The binder covers a largely helical face of YcgZ, a putative two-component-system connector protein from Mixta, where exposed leucines lie among charged and polar side chains. It is a 126-residue nanobody, numbered here sequentially along the chain rather than by an antibody scheme.

Target sequence: MMQQQRWTPEAGCKPVQPYAMADSTIPTRQETLGQVVEDILRAGQSVNRKAICSRLLVKLDGAAGTEMETHYHGLLALVLGRE

Starting nanobody: QVQLQESGGGLVQAGGSLRLSCAASERTFEFYVFGWFRQGPGKEREFAAAINSLDGSTYYADSVKGRFTISRDNDKNTVYLQMNSLKPDDTAVYYCAADVIDDDGDYYSESDFSYWGQGTQVTVSS

Predicted structure:
């Protein structure tokens, strides 16, 4: 079995990371919120609803046109008490 | 990043009315609070009005309460400030501002808002 590892950055190419790009690989709400809270703590910031929502909004913007949009949108509604 | 663009400013006679608009570039407009601030000649910028886009709650400075009405159109990603019974003291540059909703925020301070438009001039002649 040959190992194929390319060093060049991928520009405009499909990702080679099947886990990250699989259509059925949507994280759970708990997984995403856990990662968000961890990121806030690593940045030395207080954990509160505004901090969580700010991070979710950045993720939502980066997920435009993907299946992750609905996931992040739902989390924002949850954190802001609309569910 | 939220980009804000104000419009609708101009010259109006005292007692007149004017409607300002603020178009936001944000797809998730509903998760933001929007505010209007104003800066008169030689004065510090001061709060005028705010609206929580999610639940529609509104907030007003005492100096404009009863004369100004803030509203939103989530479908157009636009906030409005209807200004009635205008006085010369309302002459100012009016700024649209925005931030992510904060349950603990009261929205009367510039520090509650991270995103700002460039402003639109309102001049009320006597």
């Amino acid at each position: 079995m040959m190992q194929q590892q390319r060093w060049t950055p991928e520009a405009g190419c499909k990702p080679v990371q099947p886990y990250a790009m699989a259509d059925s690989t949507i994280p759970t709400r708990q997984e995403t919120l856990g990662q968000v809270v961890e990121d806030i703590l690593r940045a030395g910031q207080s954990v509160n609803r505004k901090a969580i929502c700010s991070r979710l909004l950045v993720k939502l913007d980066g997920a435009a046109g993907t299946e992750m949009e609905t996931h992040y949108h739902g989390l924002l509604a949850l954190v802001l008490g609309r569910e | 990043q939220v980009q804000l663009q104000e419009s609708g400013g101009g010259l109006v006679q005292a007692g007149g009315s004017l409607r300002l608009s603020c178009a936001a570039s944000e797809r998730t407009f509903e998760f933001y609070v929007f505010g209007w601030f104003r800066q008169g000649p030689g004065k510090e910028r001061e709060f005028a009005a705010a609206i929580n886009s999610l639940d529609g709650s509104t907030y007003y400075a005492d100096s404009v309460k009863g004369r100004f009405t803030i509203s939103r159109d989530n479908d157009k990603n636009t906030v409005y400030l209807q200004m009635n019974s205008l006085k010369p003291d309302d002459t100012a540059v009016y700024y649209c501002a925005a931030d992510v909703i904060d349950d603990d925020g009261d929205y009367y301070s510039e520090s509650d808002f991270s995103y700002w438009g460039q402003g639109t001039q309102v001049t009320v002649s006597s």

At the start, CDR1 lay across the target's Leu57, Leu60, His73, Leu76 and Leu80 and reached its Asp61 and Glu69. CDR2 met target Leu80 and Arg82, while CDR3 ran from target Arg49 and Lys50 over Cys53 and Ser54 to Leu57 and Leu80. All structures and outcomes here were computed from predicted interfaces, not measured. Each round modified the current lead, initially this starting design.

## Round 1: Phe31Ile/Ile101Tyr

In CDR1, Phe31 had packed against target Leu57, His73, Leu76 and Leu80, and in CDR3, Ile101 had shared Leu80. The double variant was predicted to perform worse than the current lead. It had no reliable docked position. Both substitutions reshaped a hydrophobic contact, and their effects could not be separated.

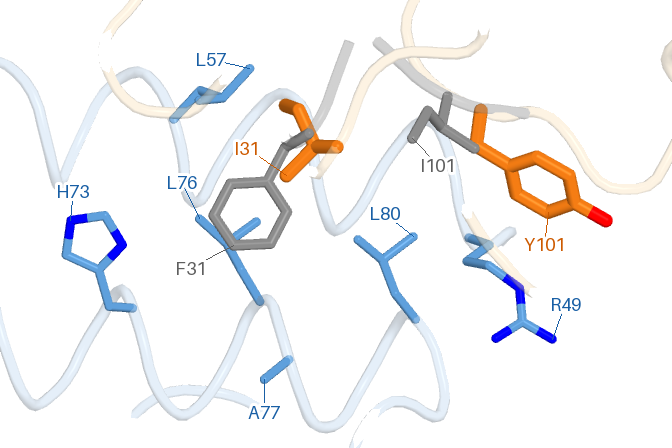
Phe31Ile/Ile101Tyr near target Leu57, His73, Leu76 and Leu80, with old side chains gray, new ones orange and target residues blue. In every panel, a dashed line is a polar contact in that particular model; a bond that most other predictions lack is treated as absent in the text.

## Round 2: Leu54Glu

Leu54 of CDR2 had rested on target Leu80 and Arg82. With glutamate there, the binder was expected to hold on more loosely than the current lead. Its placement became uncertain, so no salt bridge to Arg82 could be established. Perhaps a carboxylate was costly so close to the target's leucine.

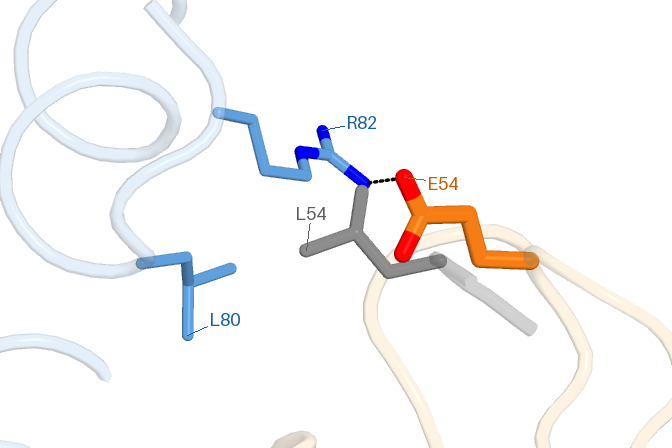
Leu54Glu beside target Leu80 and Arg82.

## Round 3: Asp106Thr

Asp106 in CDR3 had made no persistent contact with the target. The prediction marked this as probably a neutral change. Threonine stayed clear of the target too. Elsewhere, binder Arg27 lost its salt bridge to target Asp61, suggesting that this pairing was dispensable.

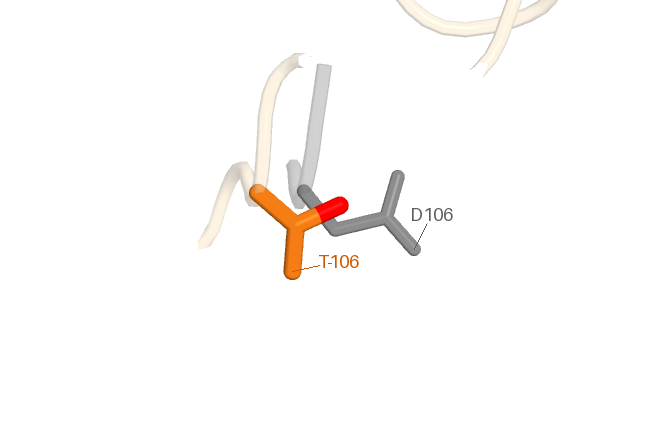
Asp106Thr, with no target residue close enough to draw.

## Round 4: Phe31Leu

Here Phe31 alone was replaced, at its seat among target Leu57, His73, Leu76 and Leu80. Predicted binding strength was lower than for the current lead. The variant could not be placed with confidence. Leucine is hydrophobic too, so the site seemed to need the breadth or flatness of an aromatic ring.

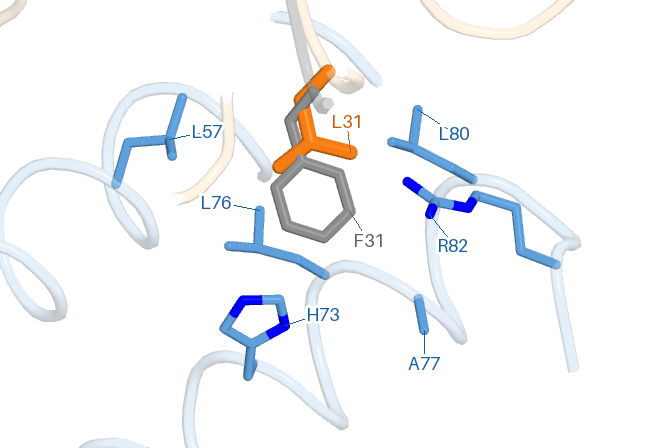
Leu in place of Phe31, among target Leu57, His73, Leu76 and Leu80.

## Round 5: Asp99Tyr

Asp99 in CDR3 had formed a salt bridge with target Lys50. Set against the current lead, the variant was modelled as a weaker binder. No dependable pose emerged. Tyrosine removed the lysine's charge partner and added bulk, either of which may have unsettled the loop.

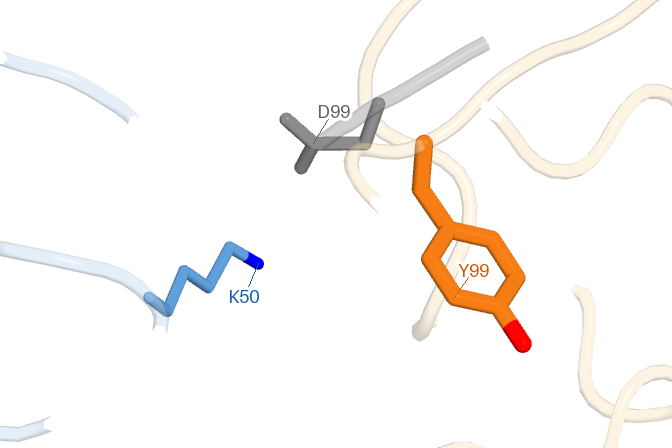
Asp99Tyr beside target Lys50.

## Round 6: Tyr32Glu

Tyr32 in CDR1 had leaned on target Leu57. The substitution was predicted to reduce affinity. The binding geometry was left unresolved, plausibly because a charged group makes a poor cover for a leucine.

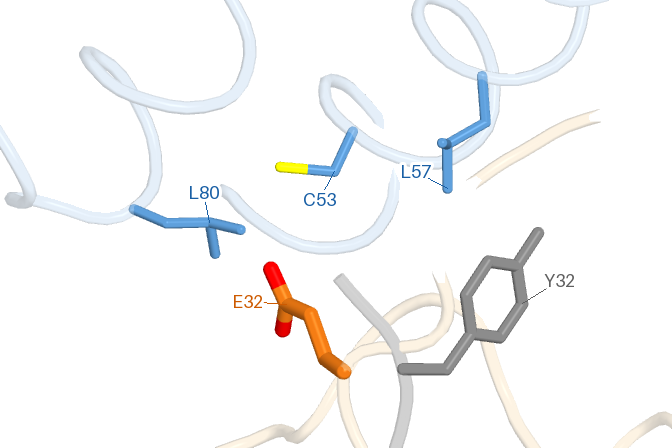
Tyr32Glu laid onto the earlier design's pose, with target Cys53, Leu57 and Leu80.

## Round 7: Arg27Trp

Arg27 in CDR1 had hydrogen-bonded to the backbone of target Leu60 and formed salt bridges with Asp61 and Glu69. The variant was predicted to perform on par with the current lead. Tryptophan packed against target Leu60, Asp61 and Ala64 and hydrogen-bonded to Asp61. Ring packing apparently made up for the lost charge pairs, but the tie left the starting design in the lead.

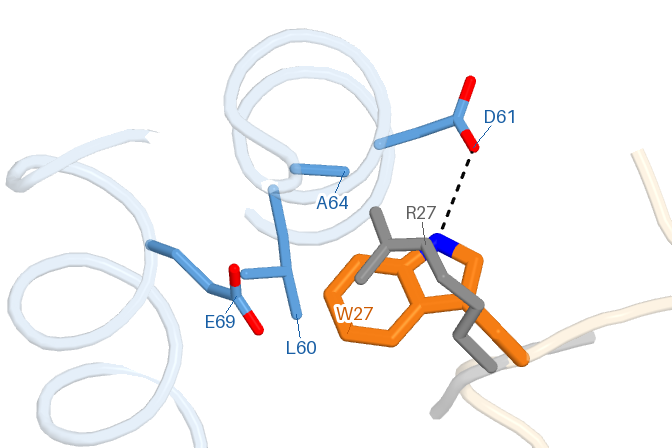
Arg27Trp near target Leu60, Asp61, Ala64 and Glu69.

## Round 8: Phe31Asn

Asparagine replaced the binder ring that had covered target Leu57, His73, Leu76 and Leu80. The modelled hold was far looser than the current lead's. No trustworthy complex was obtained. A small polar amide probably left the leucines uncovered while being costly to strip of water.

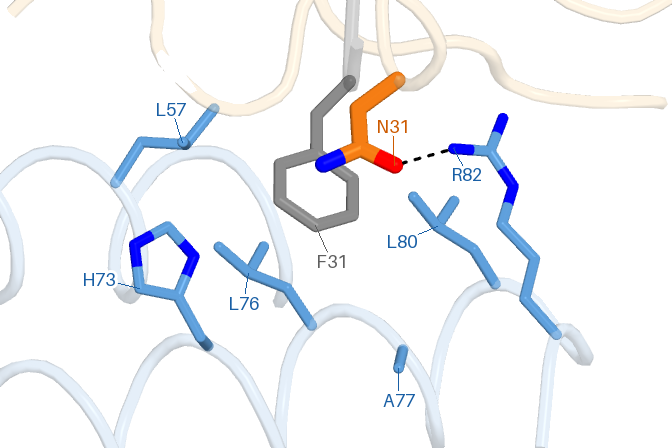
Phe31Asn facing target Leu57, His73, Leu76 and Leu80.

## Round 9: Phe31Lys

Lysine was next to take Phe31's place against those target leucines and His73. The prediction pointed to a much worse binder, again without a settled pose. Despite its long aliphatic stem, lysine likely offered too little flat surface and brought a charge into a mostly nonpolar site.

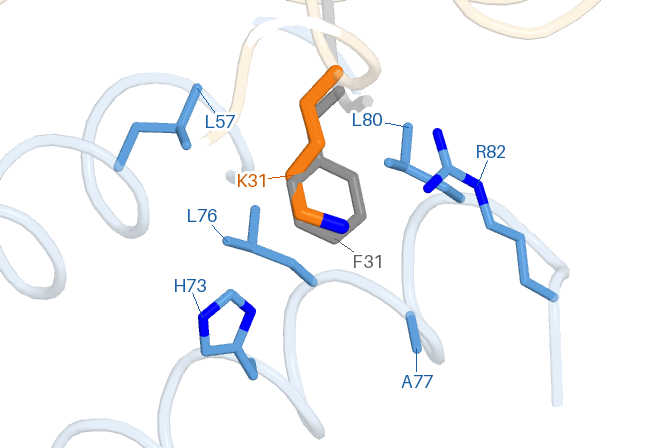
Phe31Lys facing target Leu57, His73, Leu76 and Leu80.

## Round 10: Tyr32Met

Methionine replaced Tyr32, whose contact had been target Leu57. Predicted binding strength was far higher than for the current lead, and this variant became the lead.

Met32 still packed on Leu57, but its surroundings shifted. Binder Phe31 traded target Leu57 for Leu60, Arg27 packed against target Glu69, and Gln1 gained a backbone hydrogen bond to target Asp61. Binder Leu54 let go of target Leu80, and Val100 of Leu57. A flexible, nonpolar side chain may have let the loops settle better, covering the leucine without tyrosine's rigid bulk or glutamate's charge.

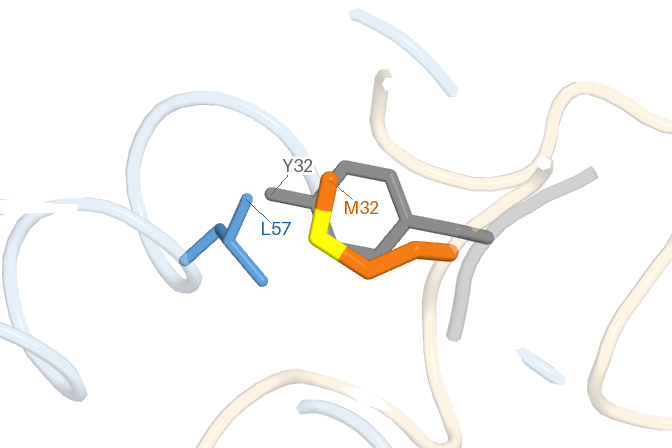
Tyr32Met against target Leu57.

## Round 11: Thr28Pro

In the Met32 lead, Thr28 of CDR1 had packed on target Leu57. Against that lead, the proline variant was predicted to be a much weaker binder. Proline kept the contact, so the contacts did not explain the loss. Its constrained backbone and missing amide hydrogen may have strained CDR1.

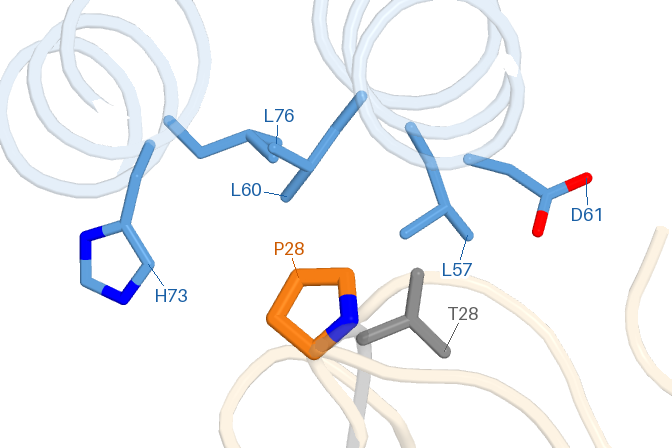
Thr28Pro near target Leu57, Leu60 and Asp61.

## Round 12: Asp112Ser

Asp112 in CDR3 had only grazed target Lys50. The substitution was computed to leave affinity about unchanged and was not retained. Serine was equally peripheral, suggesting that this charge, despite the nearby lysine, contributed little.

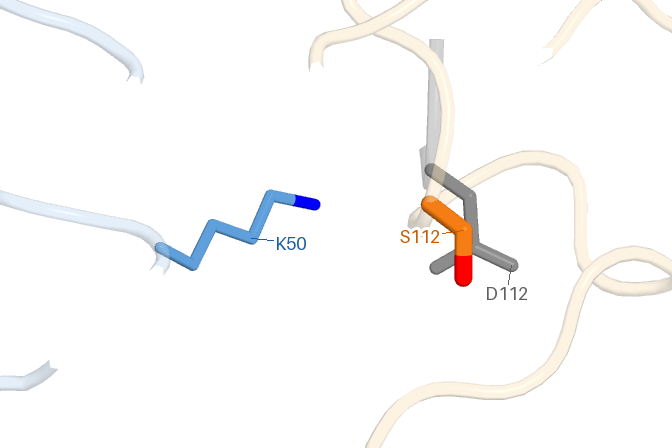
Asp112Ser near target Lys50.

## Round 13: Leu54Gln

By now, binder Leu54 had been resting on target Arg82 alone. The glutamine variant was predicted to perform about as well as the current lead, which stayed in place.

Gln54 packed against Arg82 and hydrogen-bonded to it. Binder Glu30 gained a salt bridge and a backbone hydrogen bond to that arginine, and Phe31 regained target Leu57, while Ile101 lost target Leu80. These exchanges may have cancelled out. Leucine was evidently not required, which pointed to charge as glutamate's problem, although glutamate had been tried before Met32 was present.

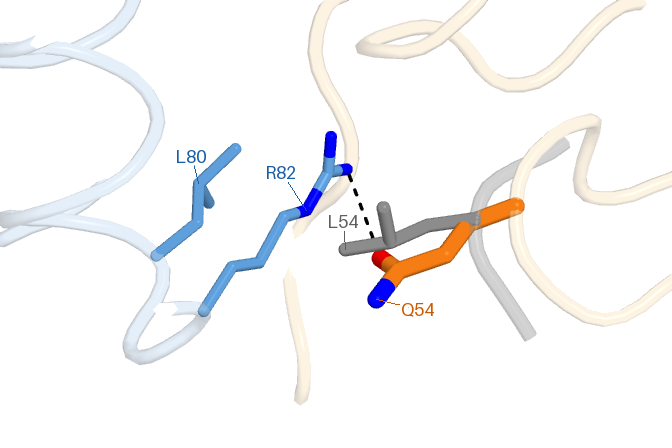
Leu54Gln beside target Leu80 and Arg82.

## Round 14: Tyr115Leu

Tyr115 in CDR3 had just brushed target Leu57 and Val58. After the substitution, the binder was expected to hold on far more loosely than the current lead.

Leu115 nevertheless packed against target Leu57, Val58 and Asp61. Binder Gln3 gained contact with target Asp61, Arg27 with His73, and Asp99 with Ser54. Meanwhile, the hydrogen bonds from binder Gln1 to target Asp61 and from Glu30 to target His73 disappeared, as did Arg27's packing on target Ala64. Tyrosine may have supported a binding orientation that closer local packing could not replace.

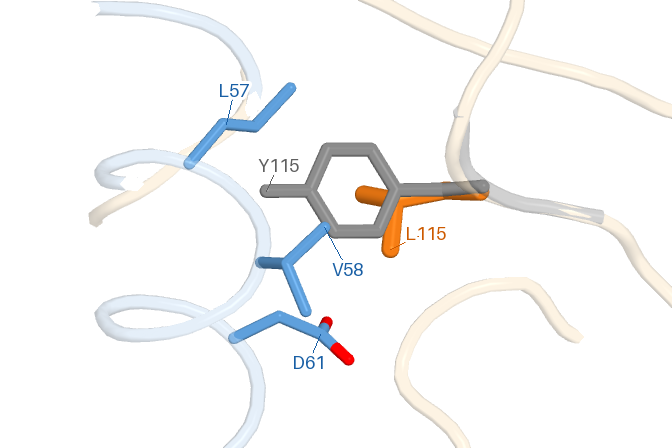
Tyr115Leu with target Leu57, Val58 and Asp61, the old binder laid onto the new pose.

## Round 15: Arg27His/Leu54Gly

Binder Arg27 had packed against target Ala64 and Glu69, and Leu54 against target Arg82. The prediction favored the pair as probably a better binder, and both substitutions joined Met32 in the lead.

His27 kept that packing and added a hydrogen bond to Glu69, while Gly54 had no lasting target contact. Binder Glu30 gained a backbone hydrogen bond to target Arg82, and Ile101 lost target Leu80. The histidine's fit or the room left by glycine could have helped, but neither was tested alone.

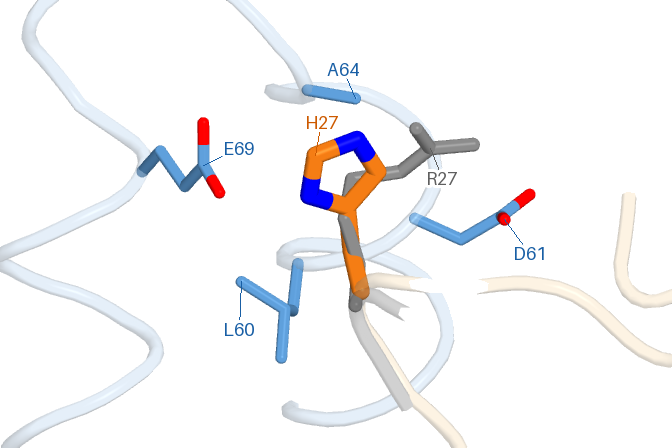
Arg27His near target Leu60, Asp61, Ala64 and Glu69.

## Round 16: Phe31Trp

In the new lead, Phe31 had touched target Leu60, His73, Leu76, Ala77, Leu80 and Arg82. Predicted binding strength rose above that of the current lead, and tryptophan was carried forward.

Trp31 packed on His73, Leu76, Ala77 and Leu80 and hydrogen-bonded to His73. Binder Ile101 recovered target Leu80, and Asp103 formed a salt bridge with target Arg82, while Glu30 lost its backbone bond to that arginine. The indole probably suited the site by combining a broad aromatic face with a hydrogen-bond donor, consistent with the poorer predictions for every nonaromatic replacement.

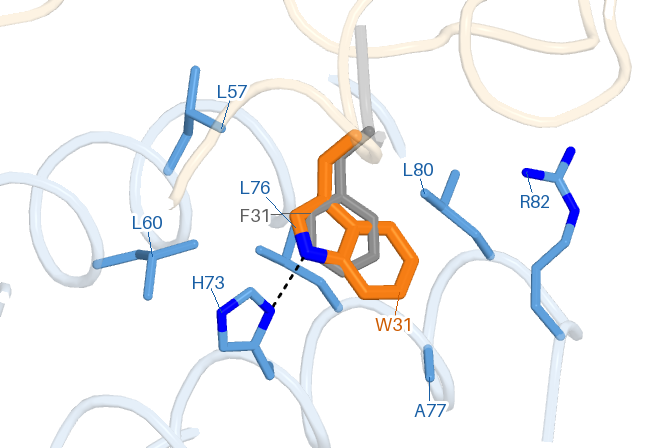
Phe31Trp among target His73, Leu76, Ala77 and Leu80.

## Round 17: Val100Ile/Asp112Asn

In CDR3, Val100 had packed on target Cys53 and Ser54, and Asp112 had skimmed target Lys50. Set against the current lead, the double variant was modelled as a far weaker binder.

Ile100 contacted target Lys50, Cys53 and Leu57, while Asn112 remained marginal. Binder Ile101 lost target Leu80, and Tyr115 lost target Leu57. Since serine had been tolerated at 112, displacement of CDR3 by the larger isoleucine seemed the likelier cause, though it was not isolated.

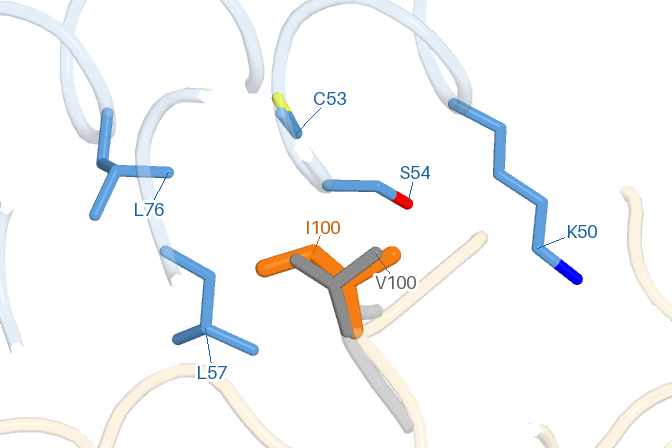
Val100Ile near target Lys50, Cys53, Ser54 and Leu57.

## What this surface favors

The best design overall came from round 16 and carried Arg27His/Phe31Trp/Tyr32Met/Leu54Gly. Its interface was confidently modelled, and its predicted binding was far better than the starting design's.

Final nanobody: QVQLQESGGGLVQAGGSLRLSCAASEHTFEWMVFGWFRQGPGKEREFAAAINSGDGSTYYADSVKGRFTISRDNDKNTVYLQMNSLKPDDTAVYYCAADVIDDDGDYYSESDFSYWGQGTQVTVSS

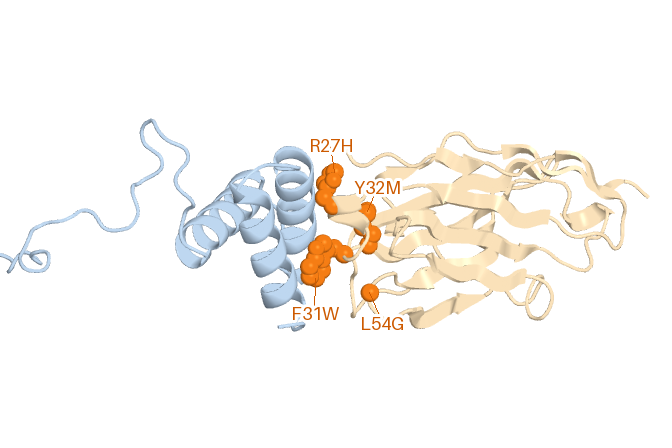
The whole final complex, with the target pale blue, the binder pale orange and side chains that differ from the start as orange spheres.

The predictions favored a hydrophobic center built from CDR1: a large aromatic at binder position 31, best tryptophan, against target His73, Leu76, Ala77 and Leu80, and a flexible, nonpolar methionine at 32 over target Leu57. Binder Thr28 and Tyr115 also covered Leu57, Val100 sat on target Cys53 and Ser54, and Ile101 on target Leu80. Around this center, binder Asp99 paired with target Lys50 and Asp103 with target Arg82, while Gln1 and Val2 made backbone hydrogen bonds to target Asp61.

The edges were more permissive. Binder position 27 accepted arginine, tryptophan or histidine near target Ala64, position 54 accepted uncharged residues down to glycine, and positions 106 and 112 could each lose their charge.

The predictions argued against nonaromatic residues at 31, glutamate at 32 or 54, proline at 28, tyrosine in place of Asp99, leucine in place of Tyr115 and, more tentatively, extra bulk at 100. Added contacts at a single residue were a poor guide when others slipped elsewhere.